Antibody changes against the immunity protein CdiI

The target is the ribonuclease toxin immunity protein CdiI from Eubacteriales.

Target sequence: MRVSEEKEKYLKLYFEYICFLGELEIGAVKQMAQSKGQGAEYISCSFDPEDEDYKEGYVTLLFWKPADDEDTMIFIENSLFYERLLEVCNAHITKNSNDKELLDGYLNQIKKDLKIS

Starting antibody Fv, with heavy (HC) and light (LC) variable domains each numbered sequentially: VH: QVQLPESGPRLVKPSETLSLTCSVSGEESVKVLWSITWIRQHPGKGLEWIGNIDMTGTADYSPSLKTRLTISIDTSKNQFYLRLNSATAADTAVYYCARARHQYTFSGTYYFAIVVWGQGTTVTVSS VL: DIVMTQSPLSLPVTPGEPASISCRSSQSLLSSNGTNKLDWYLQKPGQSPQLLIYLASKRFSGVPDRFSGSGSGTYFTLKISRVEAEDVGVYYCMQTYQFPYTFGQGTKVEIK

Backbone model:
């Protein structure tokens, strides 16, 4: 197993979750920017210092059954999470250029909250 | 690649129970975002939605069939079941199971689309 | 139940020509967040249906760009800019606004 294979698996699952049929849910990115996290009943991300599962420098991904075979908590480095979020958002913007200003605003707030220079 | 073979008896006598199994195989990325949808197509006619079931076992039924219909799941086997009691000739159709993608938006709006259809199985209700 | 009415029911076409299919719903399919809960499916001869368009106007992955969807509220249109021989089959609209989900009666597209 490569060092990042587990992280890659769960990053892929999370980012697939915030898309509907391959199309990014902009509201998920908005919620991340507003609440330092985003999720539904079985899948979430969080980087809110007030959350019980917070780990400084990391985004916490949570997968509850049946989203995964086991209840799973994964810590993703802030920079890695942001890199993948940026890739997904930029892919969306390429096909939907009218969303650029809105998504860039959310991304800037998230970058600030993740303390990425 | 997701595959959804349907199986069960192809001939059902009137008043008996129509029973079908949908076996789902292939990689599933995020299980909570998908459900199994049953659709039927009567001879020479269009498509009729019958019901859905999600991975938690929550089912929704077409009101016209609700009193006779049960949709269920065995998550350990990735198998989905359809039972339609008191069959009549009007239940003769091709029955499809299909994978649907569904998701609530953060404003609470529910999205739903049928992404992958099984091959279909013909069930004839006849004496 | 929401009644979905397609027009025409039969559409003979000449390859290379445009085609247009309409779908009318008995009530609005526009949700409070501004999305229209209307999908389009194609059932080619001898095959299971396949998704073409979702949310009235979004092409599903792998669907050629000659297919486009438009409309809002109670009236929706599927257009094929240049019909190809592989586009024959029965086209269905489907509302996903409320249970029971309902399909239009189908539009059979065939080559003249």
């Amino acid at each position: 197993m490569r060092v990042s294979e587990e992280k890659e698996k769960y990053l892929k699952l999370y980012f697939e979750y915030i898309c509907f049929l391959g199309e990014l849910e902009i509201g998920a990115v908005k919620q991340m920017a507003q609440s330092k996290g985003q999720g539904a009943e079985y899948i979430s991300c969080s980087f809110d210092p007030e959350d019980e599962d917070y780990k400084e420098g990391y985004v916490t991904l949570l997968f509850w059954k049946p989203a995964d075979d086991e209840d799973t908590m994964i810590f993703i480095e802030n920079s890695l999470f942001y890199e993948r979020l940026l890739e997904v958002c930029n892919a969306h913007i390429t096909k939907n250029s009218n969303d650029k200003e809105l998504l860039d605003g959310y991304l800037n707030q998230i970058k600030k909250d993740l303390k990425i220079s | 690649q997701v595959q959804l073979p349907e199986s069960g008896p192809r001939l059902v006598k009137p008043s008996e129970t129509l029973s079908l199994t949908c076996s789902v195989s292939g990689e599933e990325s995020v299980k909570v975002l998908w459900s199994i949808t049953w659709i039927r197509q009567h001879p020479g006619k269009g498509l009729e939605w019958i019901g859905n079931i999600d991975m938690t076992g929550t089912a929704d039924y077409s009101p016209s069939l609700k009193t006779r219909l049960t949709i269920s799941i065995d998550t350990s086997k990735n198998q989905f079941y359809l039972r339609l009691n008191s069959a009549t000739a009007a239940d003769t159709a091709v029955y499809y199971c299909a994978r649907a993608r569904h998701q609530y938006t953060f404003s609470g709006t529910y999205y739903f689309a049928i992404v992958v259809w099984g091959q279909g199985t013909t069930v004839t209700v006849s004496s | 139940d929401i009644v979905m009415t397609q027009s025409p029911l039969s559409l003979p076409v000449t390859p290379g020509e445009p085609a247009s299919i309409s779908c009318r719903s008995s009530q609005s399919l526009l949700s409070s967040n501004g999305t229209n809960k209307l999908d389009w499916y194609l059932q080619k001869p001898g095959q299971s249906p396949q998704l073409l368009i979702y949310l009235a106007s979004k092409r599903f992955s792998g669907v050629p760009d000659r297919f486009s969807g438009s409309g809002s509220g109670t009236y929706f249109t599927l257009k094929i800019s240049r019909v190809e021989a592989e586009d024959v089959g029965v086209y269905y609209c489907m509302q996903t606004y409320q249970f029971p989900y309902t399909f239009g009666q189908g539009t059979k597209v065939e080559i003249k």

All structures and outcomes here are computed predictions, and none comes from a binding measurement.

1. The first mutant combines HC V30P and HC F112Y. Val30, in CDR-H1, packs against target Leu13 and Ile43, while Phe112, in CDR-H3, grazes target Phe20. Is the mutant predicted to bind more strongly than the parent, the best design so far? Prediction: No, about equally, so the parent stays. HC Pro30 keeps only target Leu13, and HC Tyr112 remains peripheral. Nearby, HC Gln103 gains a hydrogen bond to the target backbone while other packing is lost, so the effects may cancel.

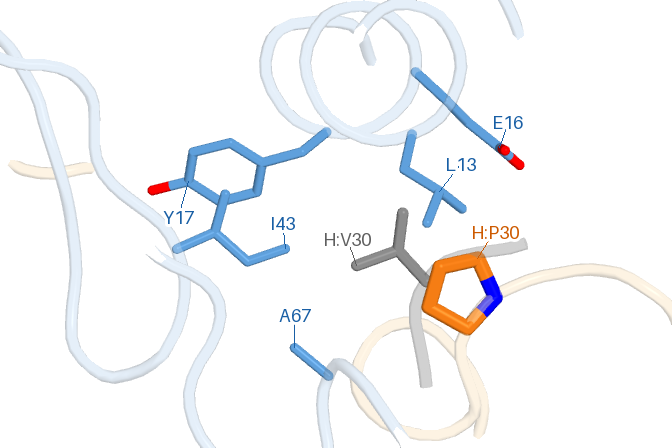
HC V30P near target Leu13 and Ile43, with the old side chain gray, the new one orange and target residues blue. These views use one predicted model apiece and draw its polar contacts as dashes; some don't hold up in repeat predictions, and the text doesn't count them.

2. HC T105D and HC V115Q alter CDR-H3, where Thr105 rests against target Glu25 and Val115 against target Leu21. Is the pair expected to improve, impair or maintain binding? Prediction: It likely maintains binding, and neither change is kept. HC Asp105 hardly meets the like-charged target Glu25, while HC Gln115 still packs on target Leu21. Both positions appear to tolerate greater polarity.

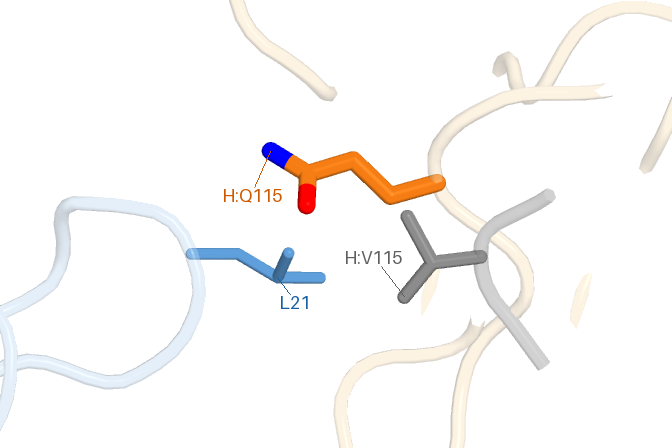
HC V115Q beside target Leu21.

3. HC S29G comes with HC A113V. Ser29 hydrogen-bonds to target Glu16, and Ala113, in CDR-H3, only brushes target Phe20 and Leu21. Do these changes impair predicted binding? Prediction: No, they improve it, and this mutant becomes the parent. HC Gly29 gives up the hydrogen bond, but HC Val113 packs against both hydrophobic loop residues, and HC Phe106 gains contact with target Tyr17. Fuller nonpolar packing is a plausible reason, though neither change is tested alone.

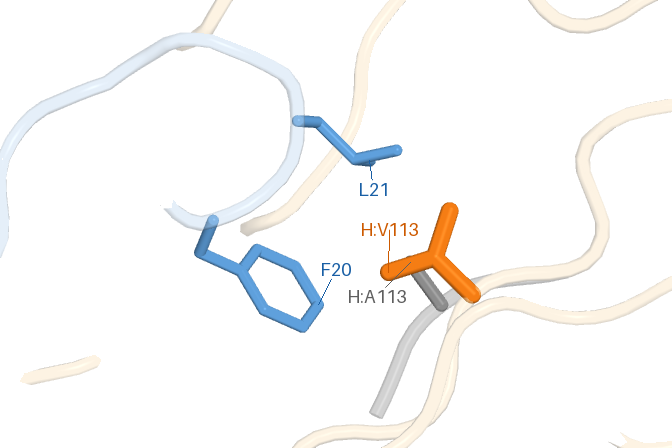
HC A113V beside target Phe20 and Leu21.

4. Next are HC Q103K and HC V113I, both in CDR-H3. Gln103 hydrogen-bonds to the backbone of target Tyr17 and lies against target Phe20; Val113 covers target Phe20 and Leu21. Is this mutant a stronger binder than the parent in the model? Prediction: No, far weaker, and it is dropped. Those contacts all persist, and HC Lys103 even adds a salt bridge to target Glu25. The contacts therefore do not explain the loss, and either change could be responsible.

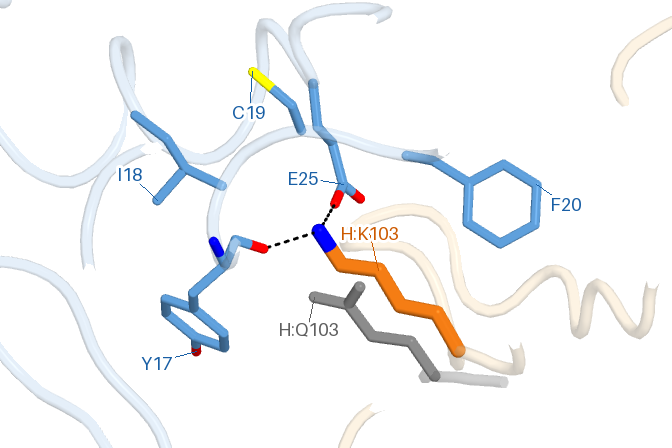
HC Q103K among target Tyr17, Phe20 and Glu25.

5. HC W34Q replaces a CDR-H1 tryptophan that lightly touches target Glu16 and Leu21. Should predicted binding rise, fall or hold? Prediction: It falls sharply, so HC Trp34 stays. The mutant cannot be placed on the target with confidence. With so little direct contact, the large ring may matter mainly as a support for the antibody's own loops.

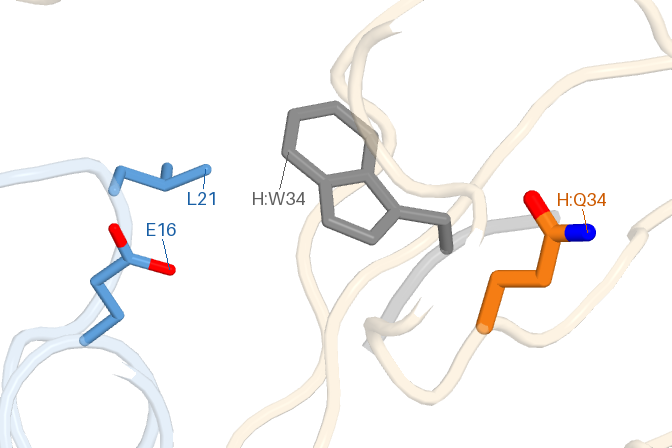
HC W34Q near target Glu16 and Leu21.

6. HC E28N removes a negative charge from CDR-H1, where Glu28 just reaches target Glu16. Does it impair modelled binding? Prediction: No; binding is left about the same, and the parent stands. HC Asn28 makes no consistent target contact, suggesting that this position contributes little with either residue.

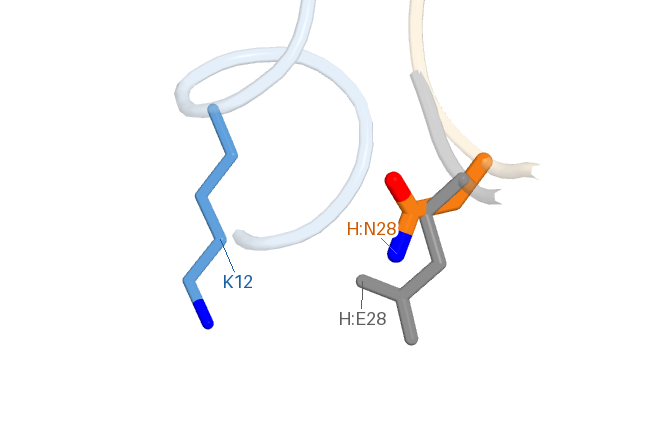
HC E28N with target Lys12.

7. HC Y111R swaps out a CDR-H3 tyrosine that packs against target Phe20. Is the mutant predicted to bind more strongly than the parent? Prediction: No, equivalently, and the change is not kept. HC Arg111 preserves that packing and forms a salt bridge with target Glu25. The cost of pulling the charges away from water may offset their attraction.

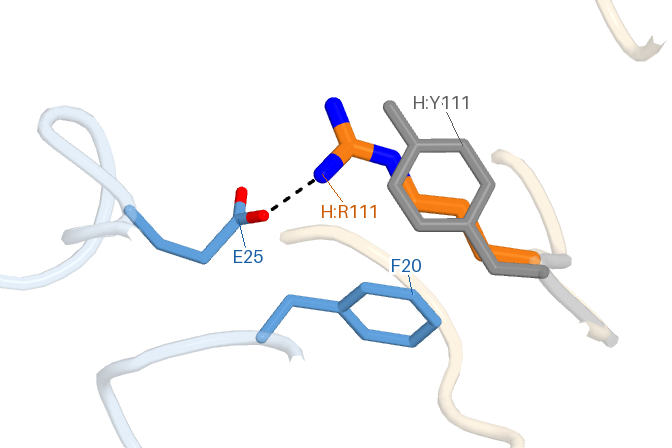
HC Y111R with target Phe20 and Glu25.

8. HC G29K is paired with HC R101F. Gly29 skims target Leu13 and Glu16. Arg101, in CDR-H3, hydrogen-bonds to the backbone of target Glu16 and Cys19 and packs on target Phe20 and Leu21. Estimate whether predicted binding improves, worsens or holds. Prediction: It likely worsens greatly, and both changes are discarded. HC Lys29 finds no lasting partner, and HC Phe101 keeps the packing but cannot donate those hydrogen bonds. Their loss is a likely cause, although replacing the glycine may also contribute. A new salt bridge from LC Lys58 to target Glu23 does not compensate.

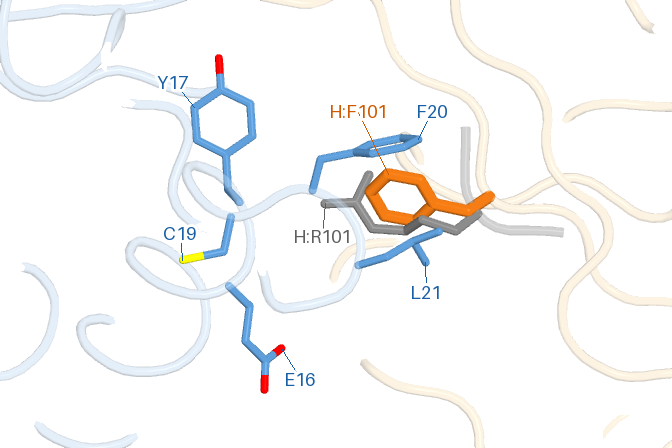
HC R101F with target Glu16, Cys19, Phe20 and Leu21.

9. This mutant carries HC V30L and HC T105S. In the parent, Val30 packs against target Leu13, Ile43 and Ala67, and its backbone hydrogen-bonds to target Glu16; Thr105 only grazes target Glu25. Does the pair impair predicted binding? Prediction: No, it improves binding, and both changes carry forward. HC Leu30 contacts target Leu13, Ala67 and now Phe63, while HC Ser105 stays marginal. Leucine's longer reach into this hydrophobic patch may explain the gain, but its effect is not isolated.

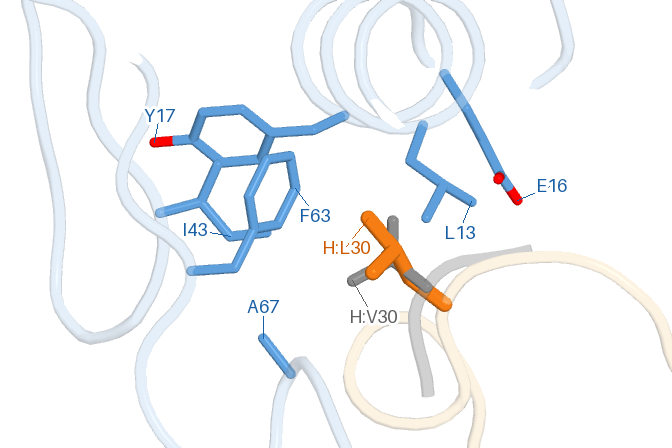
HC V30L among target Leu13, Ile43, Phe63 and Ala67.

10. LC K37L changes a CDR-L1 lysine that has no consistent contact with the target. Is the mutant a stronger binder than the parent in the model? Prediction: Yes, stronger, and it becomes the parent. LC Leu37 makes no steady contact either, but HC Leu30 gains packing on target Tyr17, and HC Phe106 gains packing on target Gln38 and a backbone hydrogen bond to target Gln31. The effect seems indirect, perhaps through how the heavy-chain loops are seated.

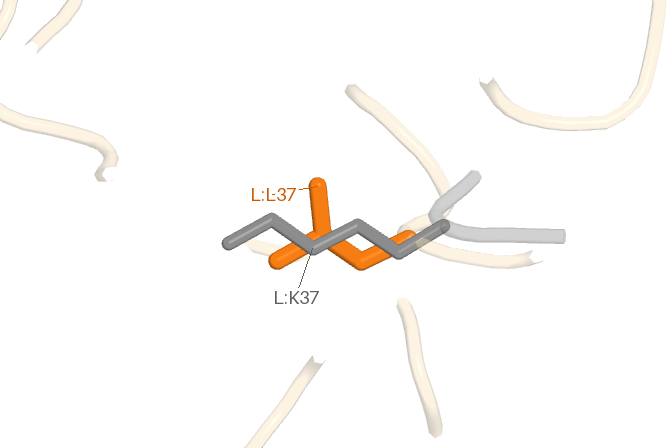
LC K37L, with no target residue close enough to be drawn.

11. HC L33I accompanies HC F106M. Leu33, in CDR-H1, lies against target Glu16 and Tyr17. Phe106, in CDR-H3, packs on target Tyr17, Ile18, Glu25, Gly27, Ala28 and Gln38, besides its backbone bond to target Gln31. Is binding expected to improve, suffer or hold? Prediction: It likely suffers, so the parent stays. HC Ile33 loses target Tyr17. HC Met106 packs only on target Gly27, with a backbone hydrogen bond to target Glu25, and HC Arg101 loses its bond to target Glu16. Reduced packing at either changed position could account for the decline.

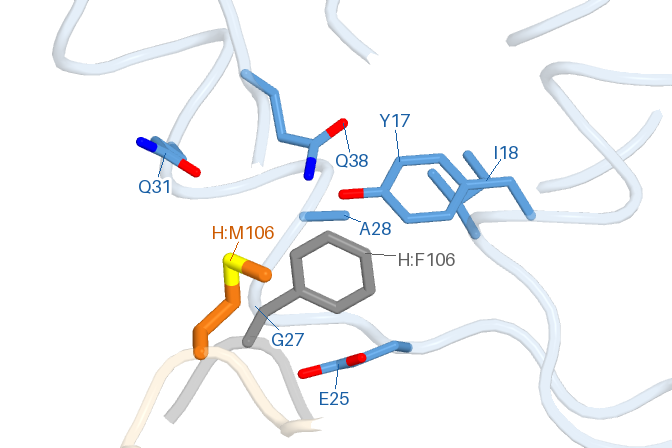
HC F106M with target Tyr17, Ile18, Glu25, Gly27, Ala28 and Gln38.

12. HC L30N and HC V113T replace two nonpolar side chains. Leu30 contacts target Leu13, Tyr17, Ile43, Phe63 and Ala67, and Val113 contacts target Phe20 and Leu21. Do the changes impair modelled binding? Prediction: Yes, binding is impaired, and neither is kept. HC Asn30 retains only the backbone hydrogen bond to target Glu16, whereas HC Thr113 still packs as valine does. Despite new hydrogen bonds elsewhere, the lost hydrophobic contact at HC position 30 is the likelier, though unisolated, cause.

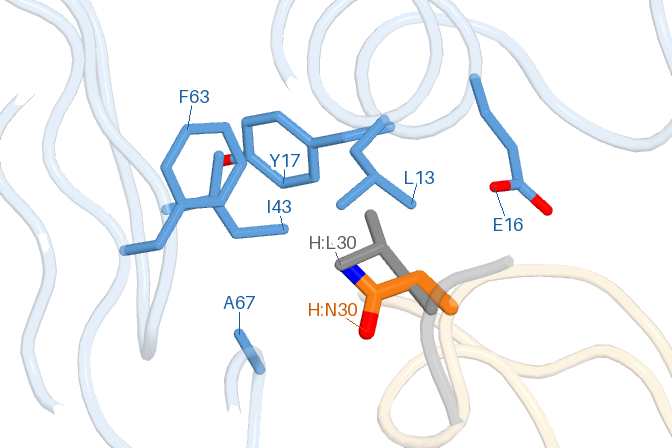
HC L30N with target Leu13, Glu16, Tyr17, Ile43, Phe63 and Ala67.

13. HC L30F puts a ring where leucine meets that same hydrophobic patch and bonds through its backbone to target Glu16. Is this mutant predicted to bind more strongly than the parent? Prediction: No, more weakly, so leucine stays. HC Phe30 keeps most of the packing but loses target Tyr17 and the hydrogen bond. The ring may be too bulky to let the loop settle.

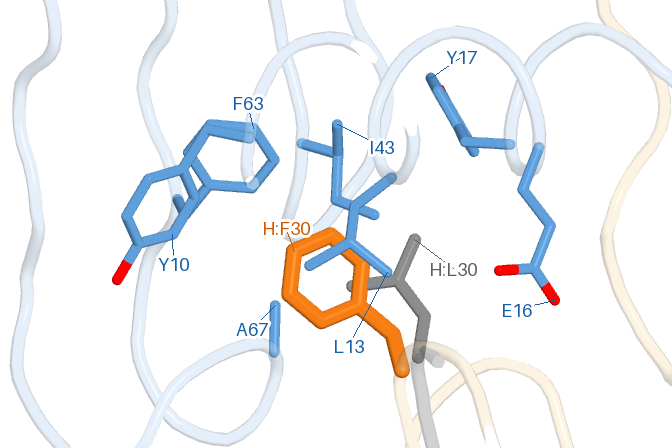
HC L30F with target Leu13, Glu16, Tyr17, Ile43 and Phe63.

14. HC F106R replaces the ring that spans target Tyr17, Ile18, Glu25, Gly27, Ala28 and Gln38. Estimate whether it improves, impairs or maintains predicted binding. Prediction: It likely impairs binding and is not kept. HC Arg106 forms a salt bridge with target Glu25 and a hydrogen bond to target Gln38, but packs only on target Glu25 and Ala28. HC Leu30 also loses target Tyr17, and HC Arg101 its bond to target Glu16. As with methionine, a flexible chain seems a poor substitute for the broad ring.

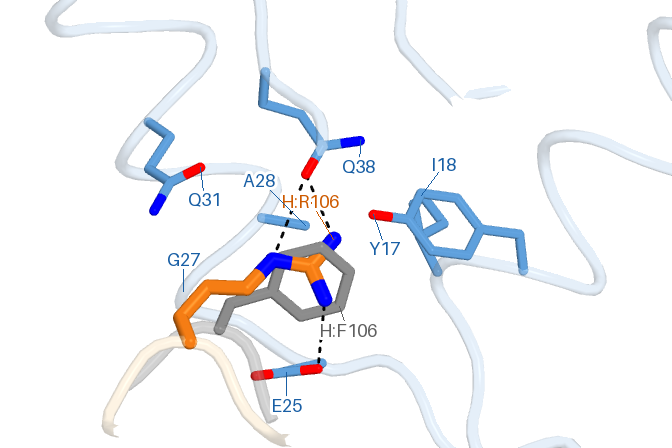
HC F106R with target Tyr17, Ile18, Glu25, Ala28 and Gln38.

The best design is mutant 10, carrying HC S29G, V30L, T105S and A113V with LC K37L. It is predicted to bind far better than the starting antibody, with a confidently modelled interface.

Final sequence: VH: QVQLPESGPRLVKPSETLSLTCSVSGEEGLKVLWSITWIRQHPGKGLEWIGNIDMTGTADYSPSLKTRLTISIDTSKNQFYLRLNSATAADTAVYYCARARHQYSFSGTYYFVIVVWGQGTTVTVSS VL: DIVMTQSPLSLPVTPGEPASISCRSSQSLLSSNGTNLLDWYLQKPGQSPQLLIYLASKRFSGVPDRFSGSGSGTYFTLKISRVEAEDVGVYYCMQTYQFPYTFGQGTKVEIK

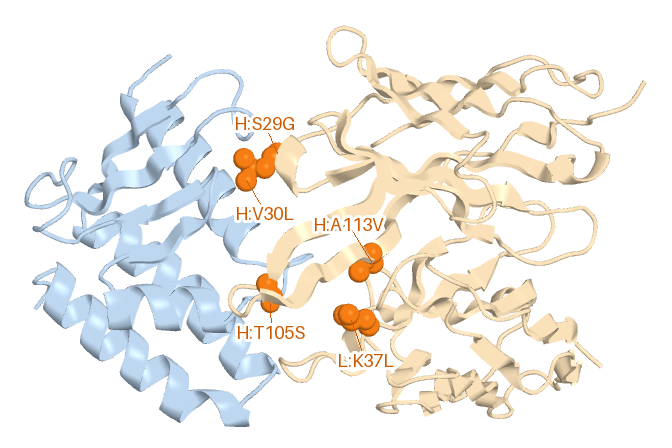
The final complex, with the target pale blue, the antibody pale orange and side chains that differ from the start as orange spheres.

Against CdiI, the predictions favor well-fitted nonpolar packing supported by backbone hydrogen bonds. They favor leucine at HC 30 for the patch around target Leu13, Ile43 and Phe63, and phenylalanine at HC 106 for the surface around target Tyr17, Ile18 and Ala28. Target Phe20 and Leu21 are covered by a compact valine at HC 113, helped by HC Tyr111, HC Val115, LC Tyr54 and LC Leu55. HC Arg101 and Gln103 supply hydrogen bonds to the target backbone, although their importance is inferred from paired changes. HC Trp34 and LC Leu37 are favored despite little or no direct contact.

The predictions argue against polar or aromatic residues at HC 30, flexible replacements for HC Phe106, and glutamine at HC 34. They also give no reason to pursue salt bridges to target Glu25, since no mutant that gains one improves on its parent.